# Designing a minibinder against a Pedomonas M67 family metallopeptidase

The target is an M67 family metallopeptidase from Pedomonas, possibly just one domain of it.

Target sequence: MPHQGEKLAAVALSPAQRQAILAEAVAAGTRECCGLLVGRRDGDLARVIAVVPARNVAREPERFFEIDPRLLIATHRAAREAGETILGWYHSHPRGDVLPSECDAAHAVEAGKVWLVVAGGAIGAYVAEERGVVAGRFRPLPLQVISPPETEESGNGNR

Starting binder: MKKKREEILKAAYSALKAYRELIGSDEEEEPSILLSLIRNALSPYDDEEALKILKKFRKMSAKELAKFLEKELKER

The predicted pose of the binder on its target:
Amino acid sequence: MPHQGEKLAAVALSPAQRQAILAEAVAAGTRECCGLLVGRRDGDLARVIAVVPARNVAREPERFFEIDPRLLIATHRAAREAGETILGWYHSHPRGDVLPSECDAAHAVEAGKVWLVVAGGAIGAYVAEERGVVAGRFRPLPLQVISPPETEESGNGNR
Amino acid sequence: MKKKREEILKAAYSALKAYRELIGSDEEEEPSILLSLIRNALSPYDDEEALKILKKFRKMSAKELAKFLEKELKER
């Protein structure tokens, strides 16, 4: 069956996941917070099942984010075992807005990855594309806030 | 700027070594995790040289990338 190149149409968080991400951005102050988004593609929806907070280990965390590579690999393995994947990541702009920067766009070399940009109590959602309309690399996505199904256990606010 | 380029290549090489040690195989299970590791390691480098290198790595397999990095870091 030929793949139709189904494009992501939205990314979904639970209310608890959204609130956890916003709280991390506030707690980080003038530094960028960051973390990983783990979940599954459900058709054209990127459904976030777990938010994995990360320590920003960049030398200049006010300007850049860098996730501990051990966490990246451990999260990749755990996601695989659960039938999930790393959908993408989030990071904050402590002094900016929810638009991706030119630096973000330059690093968006992985088509299909979701980027959440956090600023001013808001979250902008994007998918990386070869020719995105935002900063030349991103396409905006609706961010849906959806309660998790009853049959899935909610983690400690991160799932 | 040769020193800066060497720093960038060493950071990418460290990411490759972490990939090999923790994934344990040259067989690709998820080619994107290697590129994710490299992008992450290069996040502090936002200059034109670093971004050109990252775009080049996007087009390489893990095997090609290892060969490239080993050659660049030996020959300088």

Every structure here, and the effect of every sequence change, comes from computational prediction rather than measurement.

## Helix 2 and its neighbors

For the L37N and L54K variant, predicted affinity declines sharply. In the starting design, our first baseline, L37 in helix 2 rests against target P69, L72 and I73, while L54 in helix 3 meets target H107 and V109. The variant has no reliable bound position. Polar side chains probably suit these largely hydrophobic patches poorly, though neither substitution can be blamed individually.

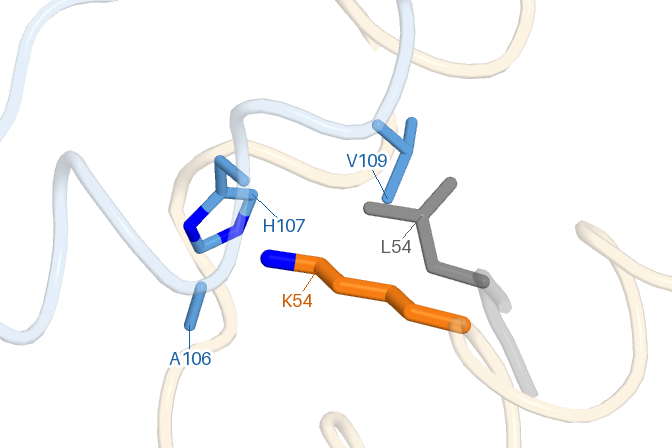
L54K near target A106, H107 and V109, overlaid on the earlier design's pose, with the old side chain gray, the new one orange and target residues blue. Dashes in these pictures mark polar contacts in a single prediction; a bond that most other predictions lack is treated as absent in the text.

Once S36K is introduced, the binder is predicted to hold the target much more loosely. S36 hydrogen bonds to target E110 through both backbone and side chain. Lysine could in principle pair with that glutamate, but the binder's placement becomes uncertain, suggesting that the longer side chain is hard to accommodate.

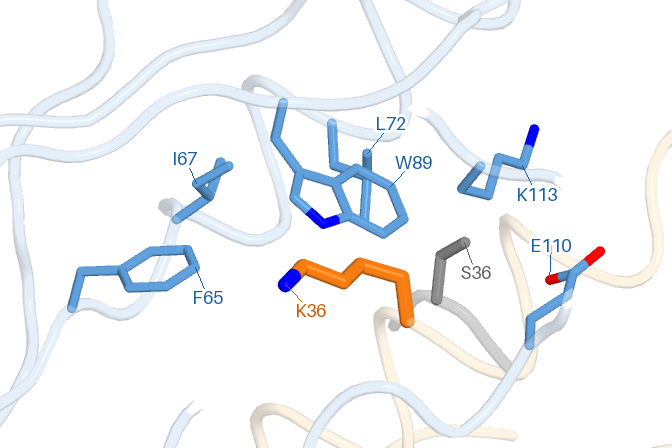
S36K with target L72, W89, E110 and K113.

Following N40H, the complex shows severely impaired binding in the model. Binder N40 nestles against target E66, I67 and L72 and hydrogen bonds to the I67 backbone. Histidine yields no dependable arrangement, perhaps because its ring cannot reproduce the small amide's geometry.

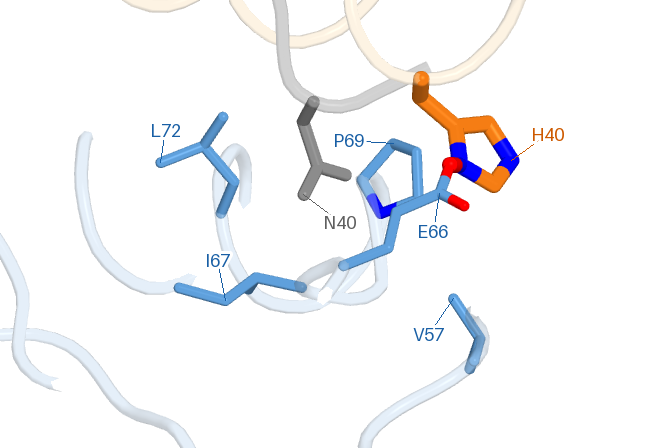
N40H with target E66, I67, P69 and L72.

In the presence of L42R, computed binding appears greatly diminished. L42, in helix 2, hydrogen bonds to target H107 through its backbone. Arginine has the same backbone, so that contact does not explain why the variant finds no convincing fit.

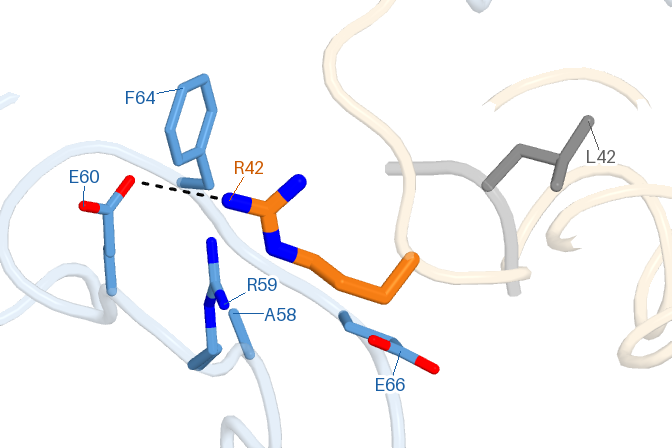
L42R with target A58, R59, F64 and E66.

## Helices 1 and 3

As long as L51T is included, the binder is expected to outbind the baseline. L51, in helix 3, leans on target A106, whereas threonine hydrogen bonds to that residue's backbone. A small hydroxyl-bearing side chain may be the better match for this polar group. L51T joins the baseline.

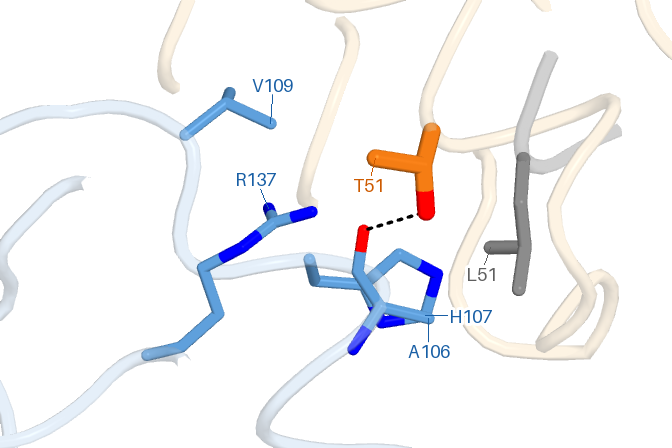
L51T with target A106, H107 and V109.

If I23M is made, the binder is predicted to bind better. This helix 1 position keeps its backbone hydrogen bond to target R77, and methionine adds contact with target I73. Its longer, flexible chain plausibly reaches hydrophobic surface that branched isoleucine misses. I23M is also carried forward.

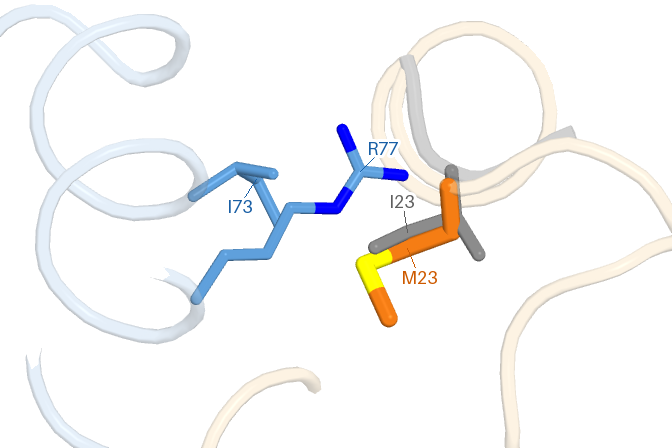
I23M with target I73 and R77.

## Helix 2 and the loop before it

For the N40E variant, modelled affinity falls steeply, and the binder cannot be placed with confidence. Glutamate is longer than asparagine, lacks its hydrogen bond donor and brings negative charge near target E66. Any of these could disrupt the fit against the target's I67 backbone.

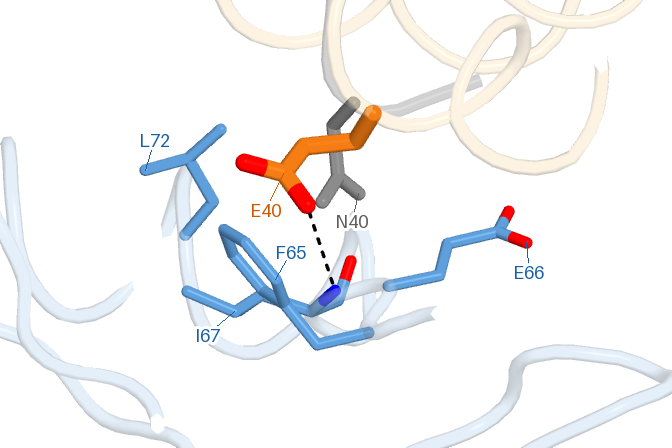
N40E with target F65, E66, I67 and L72.

With E28D in place, the binder is expected to bind as before. Neither acidic side chain makes lasting target contact from this loop, so shortening it probably matters little. The baseline keeps E28.

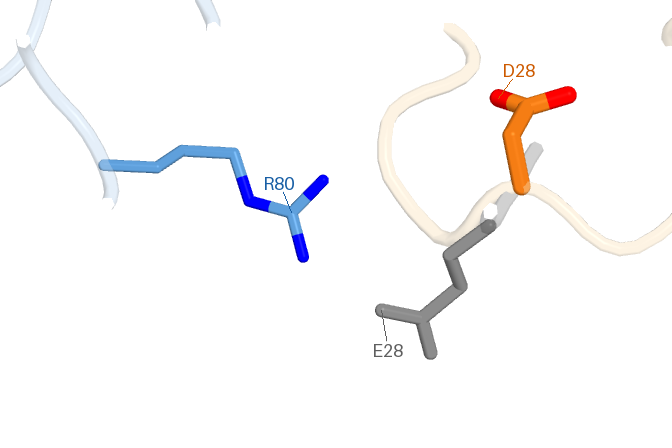
E28D with target R80.

Following N40K, predicted binding is badly impaired. No clear docking arrangement emerges, even though lysine's charge complements target E66. With histidine, glutamate and lysine all faring alike, the site seems to select for asparagine's size and hydrogen bonding rather than for a charge.

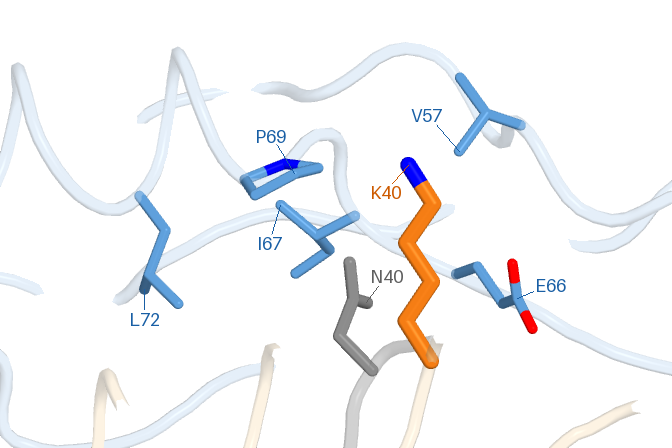
N40K with target E66, I67, P69 and L72.

## Around the target's basic and aromatic residues

In the presence of L22R and K55S, modelled binding appears diminished. In helix 1, R22 retains leucine's contacts with target R70, I73 and R77, but sets a positive charge beside R70. In helix 3, S55 sheds lysine's salt bridge to target E130, along with its unfavorable proximity to R137.

Binder R58 gains contact with V109, while M23 loses I73 and T51 loses its hydrogen bond. Repulsion and the missing salt bridge are both plausible causes, and this pairing cannot separate them.

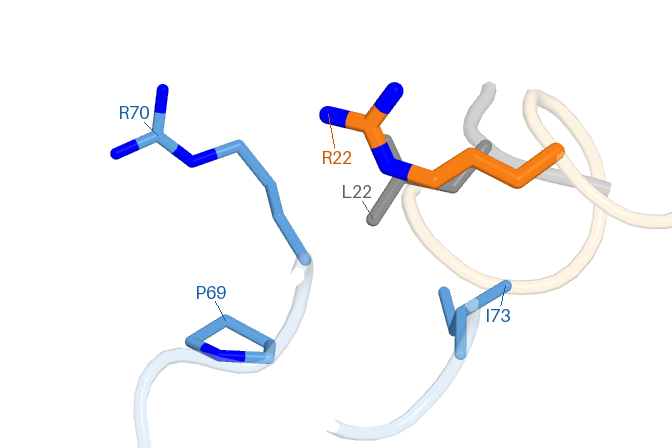
L22R with target P69, R70 and I73.

With S43I included, the binder should fall far short of the baseline, according to the prediction. S43, in the loop after helix 2, only grazes the surface around target F64, F65 and H107. Isoleucine presses against those residues, but binder K55 loses its salt bridge to E130 and R58 its hydrogen bond to the V109 backbone. The added bulk may nudge the binder out of position.

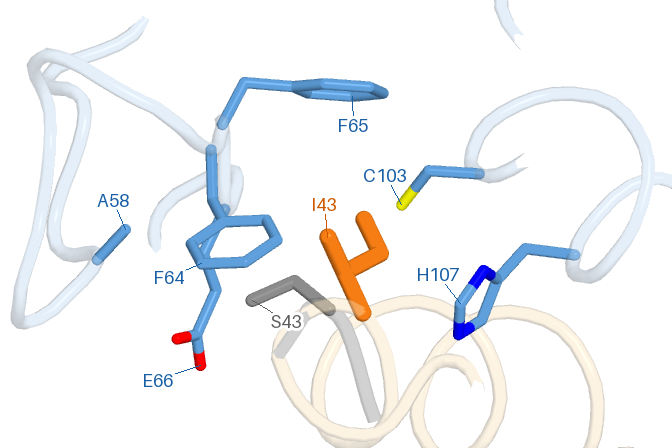
S43I with target F64, F65, C103 and H107.

If R58F is made, computed binding is much worse. From helix 3, R58 hydrogen bonds to the target's V109 backbone and forms a salt bridge with E130. Phenylalanine lies against V109 and E110 but can supply neither polar interaction, which likely matters. Binder S43 gains a hydrogen bond to F65, while N40, T51 and K55 each lose contact with a target partner.

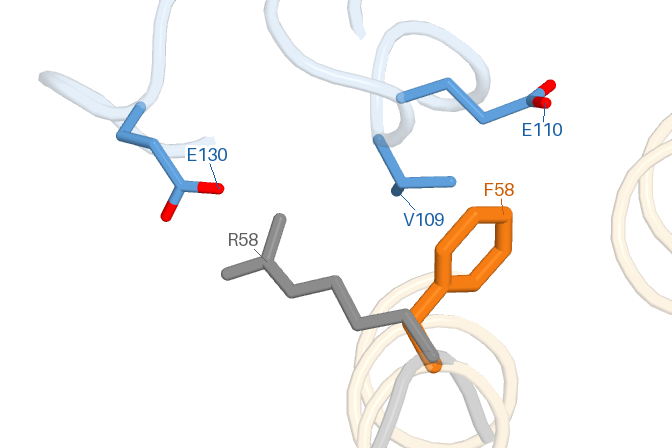
R58F with target V109, E110 and E130.

## The target surface from F64 to P69

For the A18I and P44G variant, predicted affinity improves. A18 in helix 1 has no stable partner, whereas isoleucine reaches target P69. In the loop after helix 2, glycine gives up most of proline's contact with target F64. Binder S43 gains a hydrogen bond to the F65 backbone, and R58 settles against V109.

Extra hydrophobic contact and a more flexible loop could each contribute, but neither is tested alone. The gain comes despite binder E30 losing target H76 and R80, and T51 losing its bond to A106. Both substitutions enter the baseline.

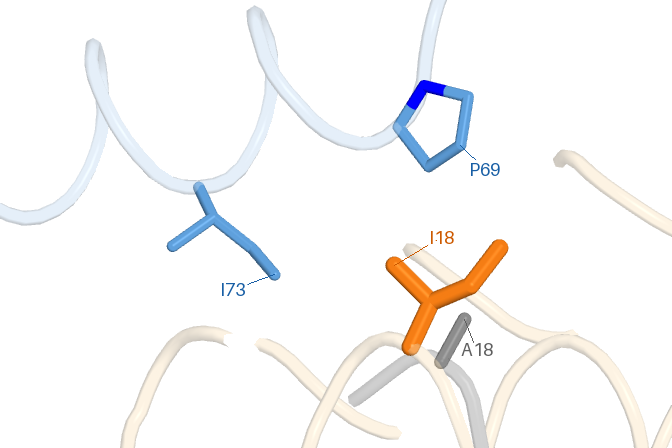
A18I with target P69 and I73.

Once A41R is introduced, the binder is predicted to hold the target about as tightly as before. A41 in helix 2 just brushes target E66, and arginine forms a salt bridge with it. The cost of ordering a long side chain and displacing water may cancel that attraction. The baseline keeps A41.

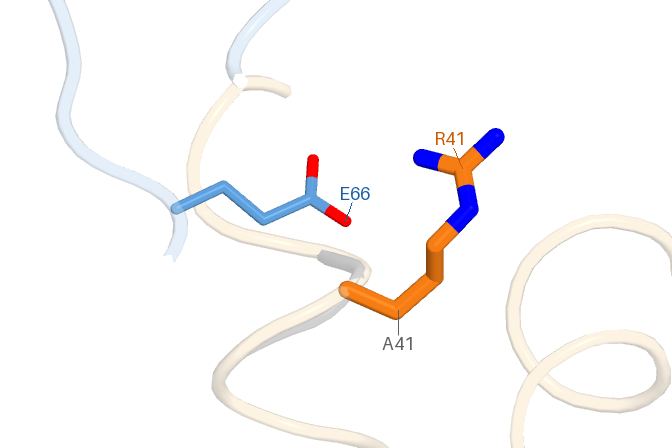
A41R with target E66.

## Around target E110 and H107

Following L35A, the complex shows impaired binding in the model. Both side chains touch target E110 from helix 2, but alanine presumably covers less surface. New salt bridges from binder E7 to R59 and from E30 to R80, plus a hydrogen bond from E30 to H76, do not make up the difference.

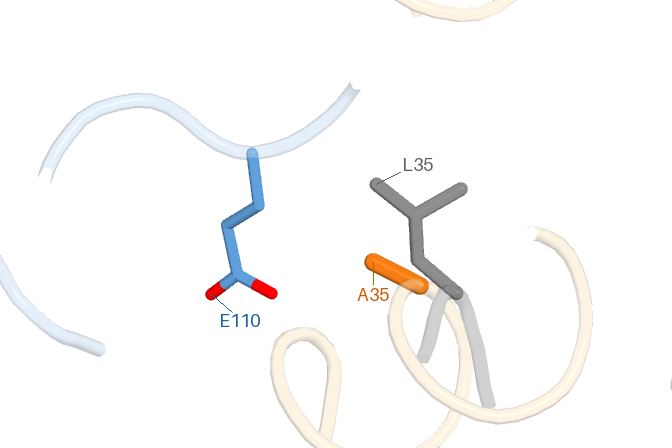
L35A with target E110.

In the presence of E30F and S36K, predicted binding appears weaker. Binder loop position 30 has no consistent target contact with either residue. K36 trades serine's hydrogen bond to E110 for a salt bridge and reaches target L72, I86 and W89, close to positively charged K113. Binder S32 gains a bond to E110 and R39 engages F65, while S43 loses its bond to F65. Crowding and repulsion around the lysine may outweigh its new contacts.

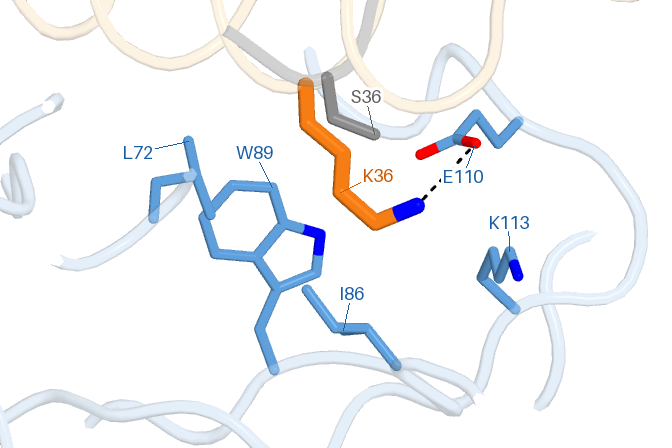
S36K with target L72, I86, W89, E110 and K113.

With L37M and N40D included, the binder is expected to underperform the baseline by a wide margin, and its bound position becomes unclear. Methionine preserves hydrophobic character but changes the shape facing target P69, L72 and I73. Aspartate matches asparagine's size but cannot donate a hydrogen bond to the I67 backbone. N40D is a natural suspect given the other results at that position, though L37M may contribute.

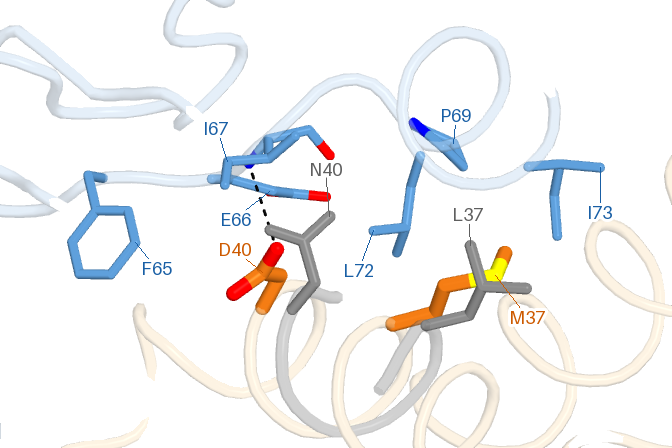
N40D and L37M with target E66, I67, P69, L72 and I73.

If S36K alone is made on this baseline, predicted binding is far worse. Lysine again pairs with target E110 and lodges against L72, I86 and W89 near K113. Binder E30 regains H76 and R80, and R39 meets F65, to no avail. This supports a poor fit for lysine itself. The contacts do not explain why the decline is milder alongside E30F.

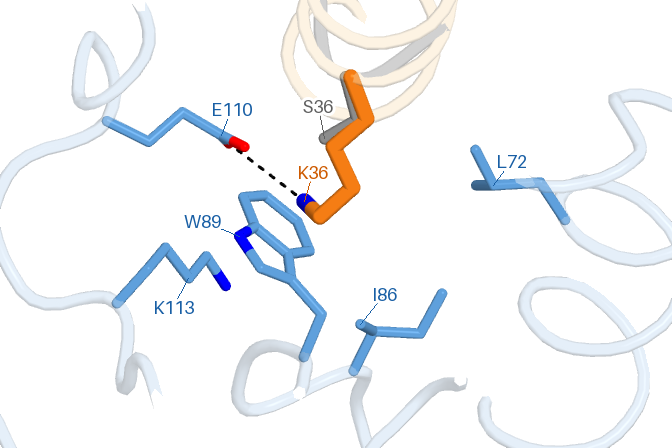
S36K with target L72, I86, W89, E110 and K113.

For the S43I variant on this baseline, computed affinity declines. Isoleucine exchanges serine's hydrogen bond to the target's F65 backbone for contact with F65 and H107. Binder Y45 loses its backbone bond to H107, although E30 picks up H76 and R80. As before, extra bulk here seems to disturb polar contacts elsewhere.

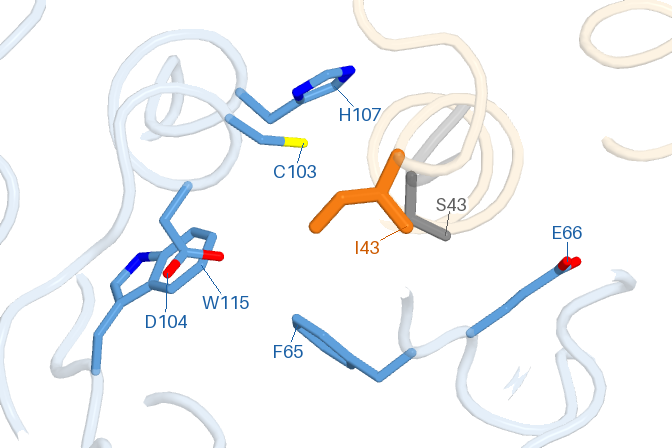
S43I with target F65, C103, H107 and W115.

## What this target wants from a binder

The best design carries A18I, I23M, P44G and L51T. It has a confidently modelled interface and is predicted to bind far better than the starting binder.

Final binder: MKKKREEILKAAYSALKIYRELMGSDEEEEPSILLSLIRNALSGYDDEEATKILKKFRKMSAKELAKFLEKELKER

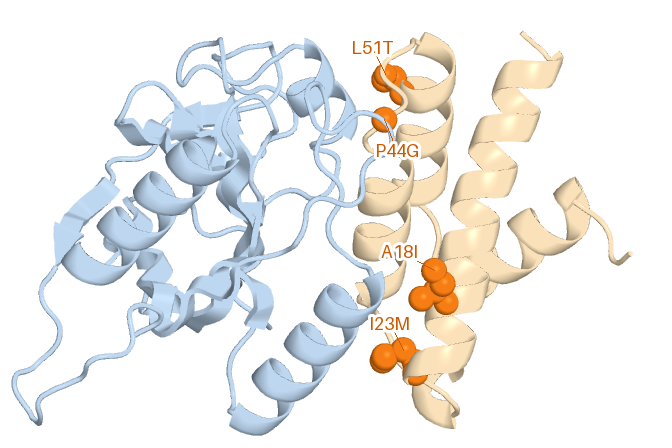
The final complex, with the target pale blue, the binder pale orange and side chains that differ from the start as orange spheres.

The predictions favor hydrophobic side chains along the target's P69, L72 and I73 patch, supplied by binder I18, L22, M23 and L37. They also favor keeping leucine at 35, against target E110. Binder L54 covers H107 and V109, and R39 meets W89 and H107, though neither is tested alone.

At the polar sites, the predictions favor a precise fit: binder N40 against the I67 backbone, a small S36 beside E110, S43 by the F65 backbone, and R58 linking V109 and E130. L42 is worth keeping, for reasons its contacts leave open. Threonine is preferred to leucine at 51, although its hydrogen bond does not persist, and the support for I18 and G44 applies only to the pair.

The predictions argue against replacing N40, adding bulk at 36 or 43, and stripping the polar group from 58. Positive charge near target R70 or K113 also looks risky. New contacts alone are a poor guide, since a salt bridge from position 41 brings no predicted gain and one from position 36 accompanies a predicted loss.